Substitutions in a nanobody directed at a BlaI/MecI/CopY family regulator

A surface that mixes nonpolar side chains, charged groups and exposed backbone poses a problem of balance: a binder must cover the greasy parts without leaving polar groups buried and unpaired. The target here is a BlaI/MecI/CopY family transcriptional regulator from Eubacteriales Family XIII. Incertae Sedis, possibly a single domain of it, and the binder is a 114-residue nanobody. All structures and binding outcomes are computed predictions, and none is measured.

Target sequence: MKHLPAAQLEVMLAVWEADEPITRNEIQRKLPDSQWKITTLNTLLNRLTQNGFLNFGHRGKEYVYSPLVTKDEYVAFEGKSILKNLYDNSIKKFVASVCNSSDLTEQEISSLQTLLSKLKEGDTCD

Starting nanobody: DVQLQESGGGLVQAGGSLRLSCAASGSTDDINLRGWWRQAPGKEREFVARILDGGSTLLADSVKGRFTISIDSAENTLALQMNRLKPEDTAVYYCFAYSGKQYWGQGTQVTVSS

Numbering is sequential along each chain and follows no antibody scheme. At the start, binder framework residues W37 and F47 lie against target L68, and binder E44 against target H58. CDR1 reaches target M1, CDR2 meets target L68 and E73, and CDR3 meets target T49, Q50 and N51. Substitutions are always in the binder, and each candidate is built on and compared with the running best, initially the starting nanobody.

The first candidate is L52N+Q102Y. Binder L52, in CDR2, rests against target E73, while Q102, in CDR3, touches target Q50 and hydrogen-bonds to the backbone of target T49. All told, this variant is predicted to bind much more weakly. No reliable pose emerges. Lost nonpolar contact at 52 or crowding by the ring at 102 could be responsible.

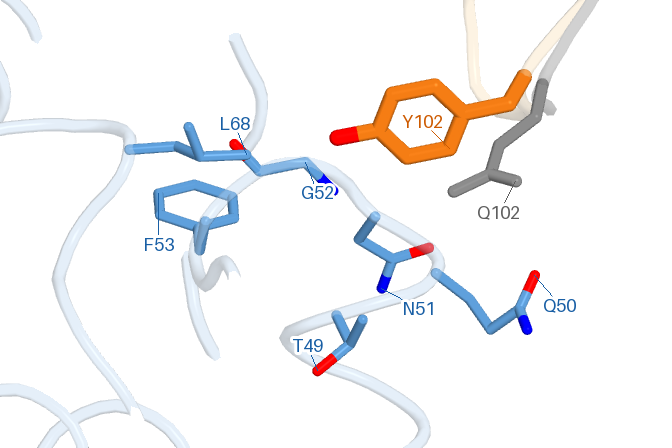
Q102Y laid onto the earlier pose near target T49, Q50 and N51, with the old side chain gray, the new one orange and target residues blue. Throughout, dashed lines are the polar contacts of just the one model drawn; only those that persist from model to model count as bonds in the text.

In R50L+L58I, both original CDR2 residues touch target L68, and binder R50 also hydrogen-bonds to its backbone and forms a salt bridge with target E73. In this event, predicted affinity falls sharply, and the binder's placement becomes uncertain. Leucine can make neither polar bond, though the branching of isoleucine may also matter.

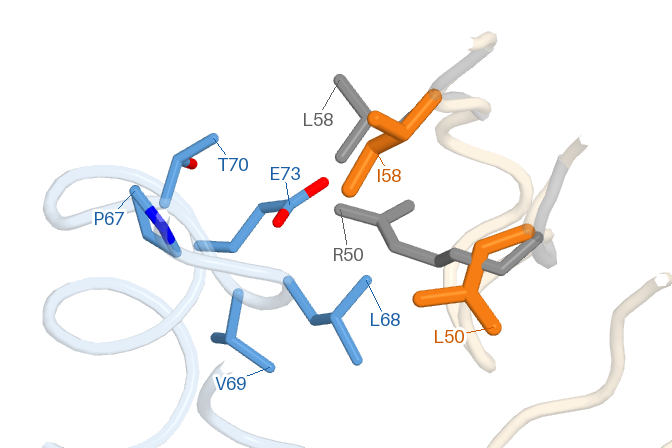
R50L+L58I laid onto the earlier pose near target P67, L68 and E73.

L58F+Y98F alters binder L58, against target L68, and Y98 of CDR3, which touches target Q50 and N51 and hydrogen-bonds to the latter. With this pair, the modelled association deteriorates greatly, leaving no dependable pose. Added bulk at 58 and the missing hydroxyl at 98 are both possible causes.

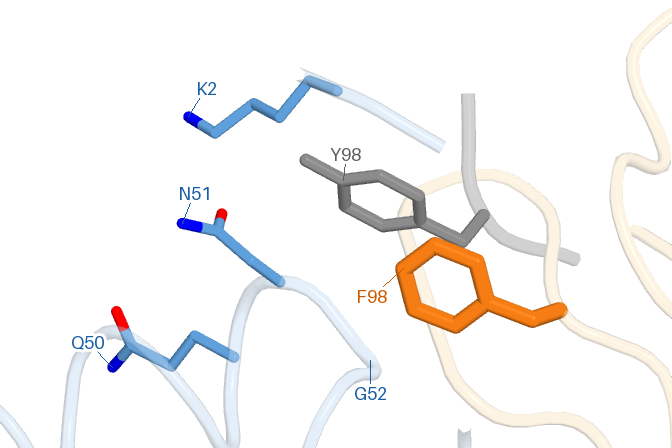
Y98F beside target K2, Q50, N51 and G52.

R50M changes only the binder arginine that links target L68 and E73. Following it, the nanobody is expected to bind far more weakly, and it finds no settled position. Methionine is long and flexible but has no charge or side-chain hydrogen-bond donor, which suggests that reach alone is insufficient.

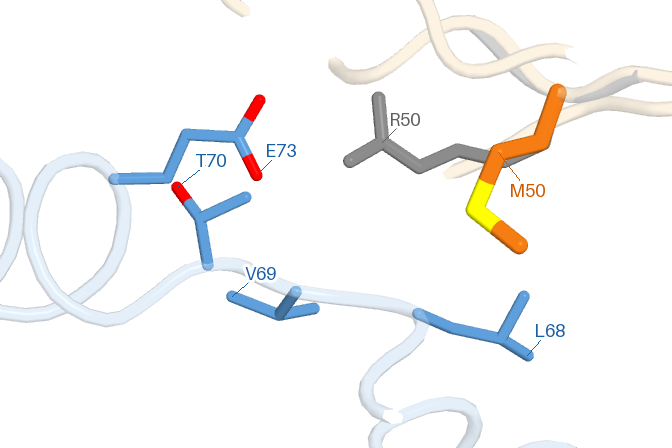
R50M laid onto the earlier pose near target L68 and E73.

R50V puts a short, branched residue in place of the same bridging arginine. Per the model, binding moves steeply downward, with no trustworthy pose. Valine might seem a match for target L68, but it presumably leaves that residue's backbone and the target E73 carboxylate unpaired.

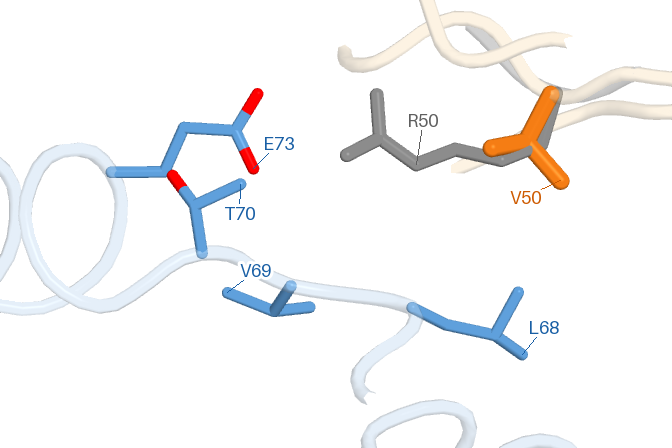
R50V laid onto the earlier pose near target L68, V69 and E73.

R50F+Y98F places phenylalanine where the binder bonds to target L68 and E73, and again where it bonds to target N51. All told, the variant is computed to bind much more weakly, and its contacts cannot be assigned. The other arginine replacements suggest that R50F could suffice for this, so little is learned about Y98F.

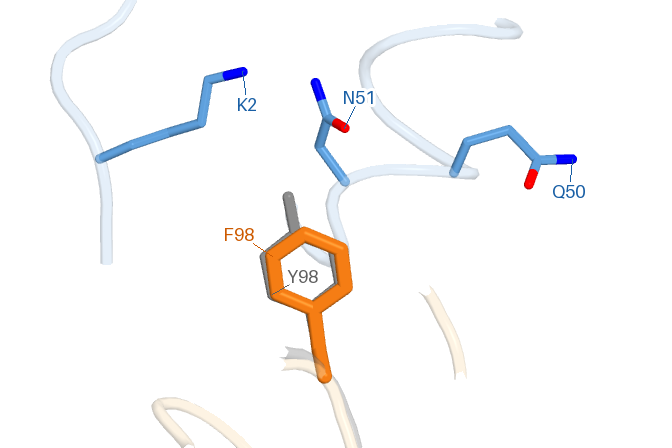
Y98F laid onto the earlier pose near target K2, Q50 and N51.

R50P+Q102M replaces the binder's partner for target L68 and E73 along with its partner for target T49 and Q50. In this event, affinity is expected to decrease heavily. No convincing complex forms. Proline removes the charge and may distort the binder's strand, masking any effect of methionine.

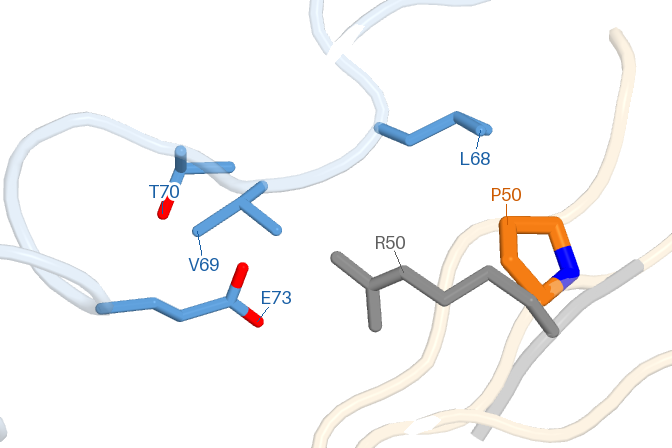
R50P laid onto the earlier pose near target L68, T70 and E73.

S56K changes a CDR2 serine that touches and hydrogen-bonds to target E73. With it, the predicted association worsens greatly, and the pose is unresolved. Although lysine complements glutamate in charge, it may be too long here, or be repelled by binder R50, which already engages that carboxylate.

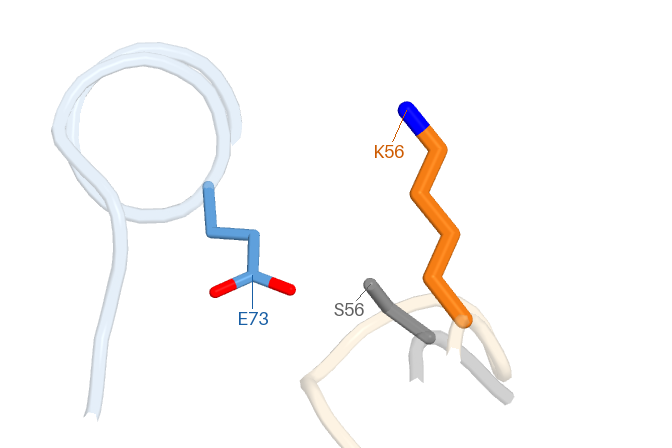
S56K laid onto the earlier pose beside target E73.

L52H exchanges the binder leucine against target E73 for an imidazole. Following it, modelled binding is far weaker, with no well-defined arrangement. A rigid, polar ring perhaps fits poorly where the aliphatic chain sits.

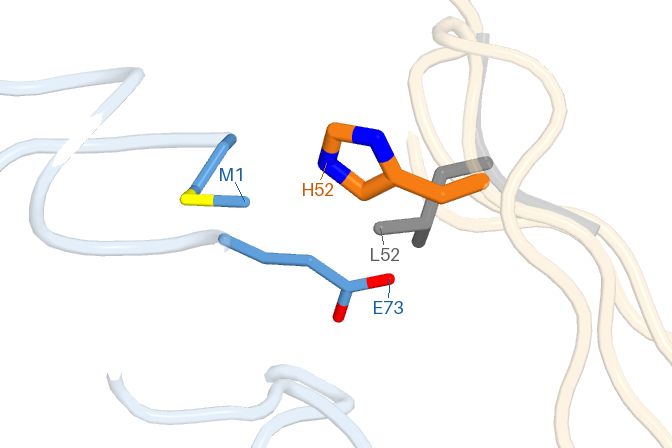
L52H beside target M1 and E73.

Y98A removes the binder ring that touches target Q50 and N51, and with it the hydrogen bond to N51. Per the model, binding moves upward, and this variant becomes the running best. Binder A98 only grazes target Q50, N51 and G52. The remaining contacts do not explain the gain, although a smaller residue may let CDR3 settle more easily.

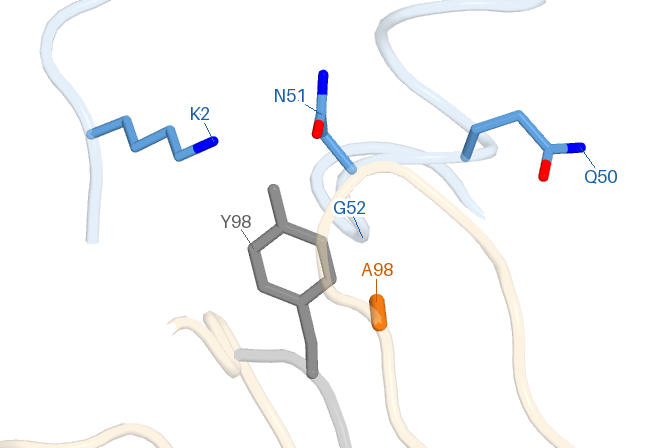
Y98A beside target K2, Q50, N51 and G52.

L33H+R50L alters binder L33 of CDR1, which in the running best lies against target G52 and L68, and the arginine bonded to target L68 and E73. All told, the variant is predicted to bind far more weakly and lacks a credible pose. Loss of the arginine is a likely cause, and the effect of histidine cannot be separated from it.

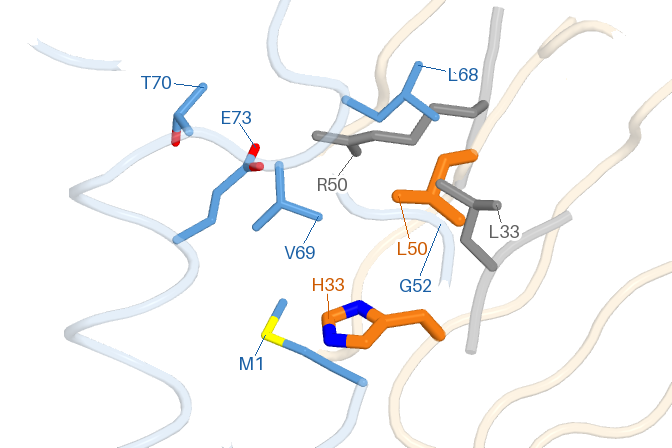
L33H+R50L near target M1, G52, L68 and E73.

L52R offers a positive charge where the binder leucine touches target E73. In this event, computed affinity drops steeply, and no pose stands out. As with lysine at 56, a long cation may crowd the existing salt bridge instead of adding another.

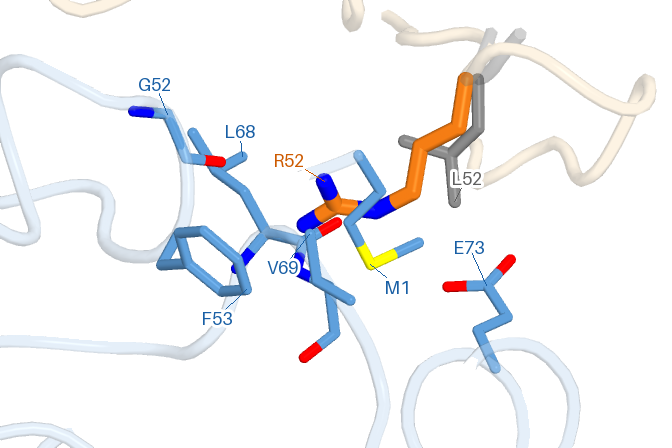
L52R laid onto the earlier pose near target M1, L68 and E73.

N32W+Q102G changes binder N32 of CDR1, now only brushing target M1, K2 and N51, and Q102, which still touches target Q50 and bonds to the backbone of target T49. With this pair, the modelled association improves, and both substitutions join Y98A in the running best. Binder W32 lies across target M1, G52, F53 and V69, while G102 makes a backbone-to-backbone hydrogen bond with target Q50. Binder F96 gains contact with target G52, and binder S56 loses its close fit against target E73 but keeps the hydrogen bond. The indole plausibly covers a nonpolar patch while glycine lets CDR3 approach, but neither is tested alone.

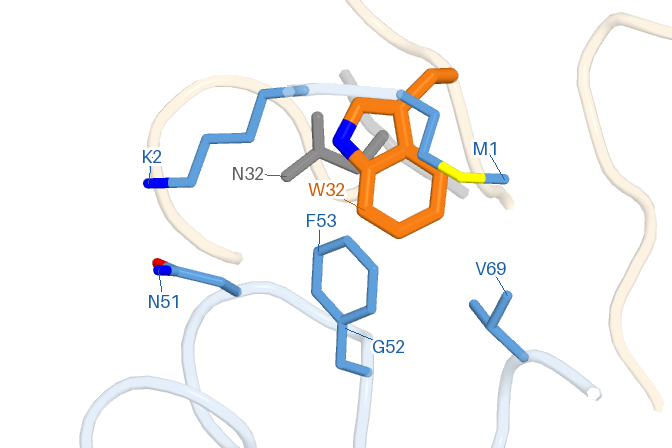
N32W beside target M1, G52, F53 and V69.

F96T replaces the CDR3 ring that now rests on target G52. Following it, the nanobody is expected to bind much more weakly, with no dependable placement. Glycine leaves backbone exposed for a flat ring to cover, and threonine is probably too small to do so. The ring may also support the binder's own loop.

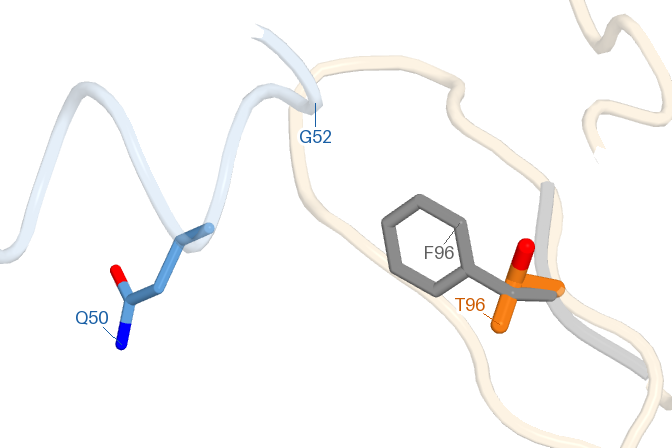
F96T laid onto the earlier pose near target Q50 and G52.

D29S removes a charge from CDR1 at a position with no persistent target contact. Per the model, binding moves neither up nor down appreciably, and the substitution is not kept. Serine also stays clear of the target, consistent with a position outside the interface.

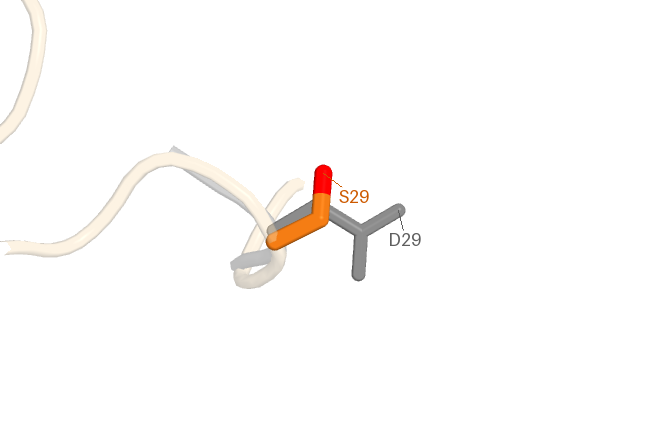
D29S, with no target residue close enough to be drawn.

S56A deletes the binder hydroxyl that hydrogen-bonds to target E73. All told, the variant is predicted to bind about as well, and the running best retains serine. Alanine makes only glancing contact with target E73. Taken with S56K, this suggests that small size matters more here than the hydrogen bond.

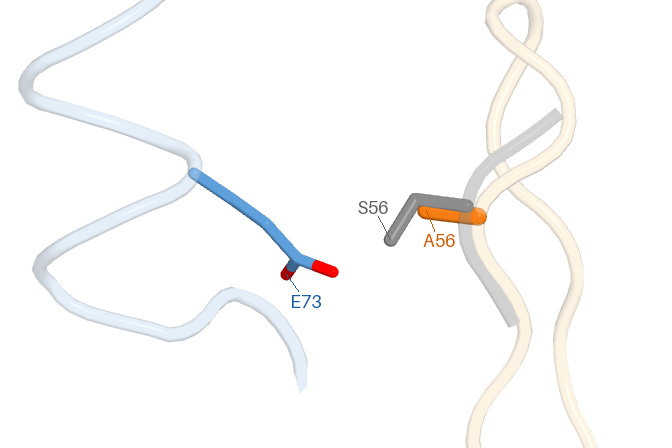
S56A beside target E73.

R50T+L52N changes two binder residues facing target E73, the arginine also bonding to the backbone of target L68. In this event, predicted affinity decreases drastically, and the complex is ill-defined. Threonine is polar, but probably too short to make the arginine's bonds, and asparagine may add to the loss.

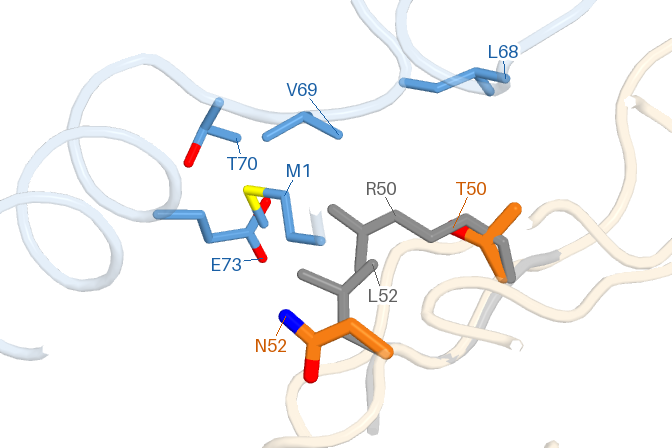
R50T+L52N laid onto the earlier pose near target M1, L68 and E73.

S99A alters a CDR3 residue that has no lasting contact with the target. With it, the modelled association roughly holds, and the substitution is not carried forward. Alanine gains no steady contact either, so the hydroxyl appears dispensable.

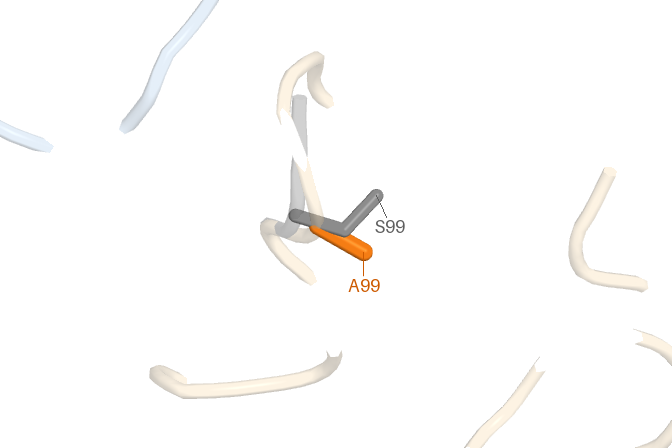
S99A, with no target residue close enough to be drawn.

L52N is next made alone, replacing the binder leucine against target E73 with an amide. Following it, computed binding is weaker, though the drop is smaller than in the paired candidates. Binder N52 hydrogen-bonds to target E73, while binder W32 loses contact with target G52. The new bond seems not to repay the lost nonpolar contact and the cost of stripping water from two polar groups.

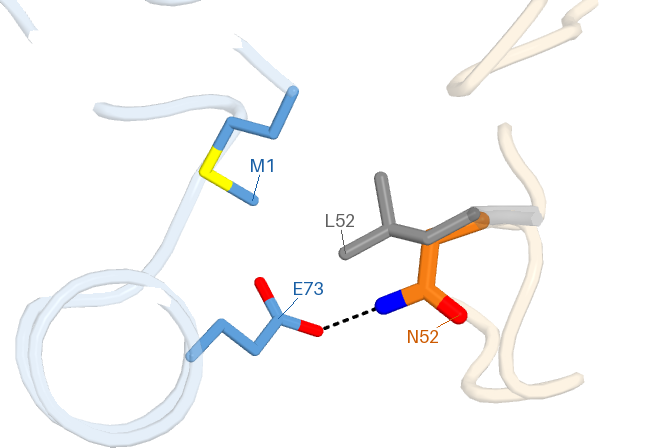
L52N beside target M1 and E73.

The best design overall carries N32W+Y98A+Q102G. It is predicted to bind far better than the starting nanobody, with moderate confidence in the modelled interface.

Final sequence: DVQLQESGGGLVQAGGSLRLSCAASGSTDDIWLRGWWRQAPGKEREFVARILDGGSTLLADSVKGRFTISIDSAENTLALQMNRLKPEDTAVYYCFAASGKGYWGQGTQVTVSS

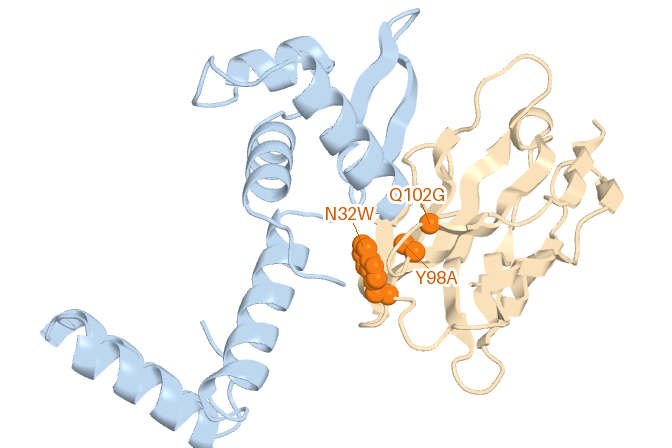
The whole final complex, with the target pale blue, the binder pale orange and the side chains that differ from the start as orange spheres.

The predictions favor arginine at binder position 50, bonded to both the backbone of target L68 and the carboxylate of target E73; every candidate lacking it fares far worse. Beside it they favor leucine at 52 and a small residue, serine or alanine, at 56, and they disfavor polar replacements at 52 and extra cations at either position. Binder W37 and F47 lie against target L68, with W37 also hydrogen-bonding to target N55, and binder E44 meets target H58, although these framework positions are untested.

Around target G52, the predictions favor aromatic cover from binder F96, which should not shrink to threonine, and from W32, which extends over target M1, F53 and V69. Near target Q50 and N51 they favor small binder residues, alanine at 98 and glycine at 102, with the caveat that G102 and W32 are supported only as a pair. The substitutions tried at binder positions 29 and 99 make little predicted difference. Throughout, an added hydrogen bond or complementary charge is a poor guide unless the side chain also fits.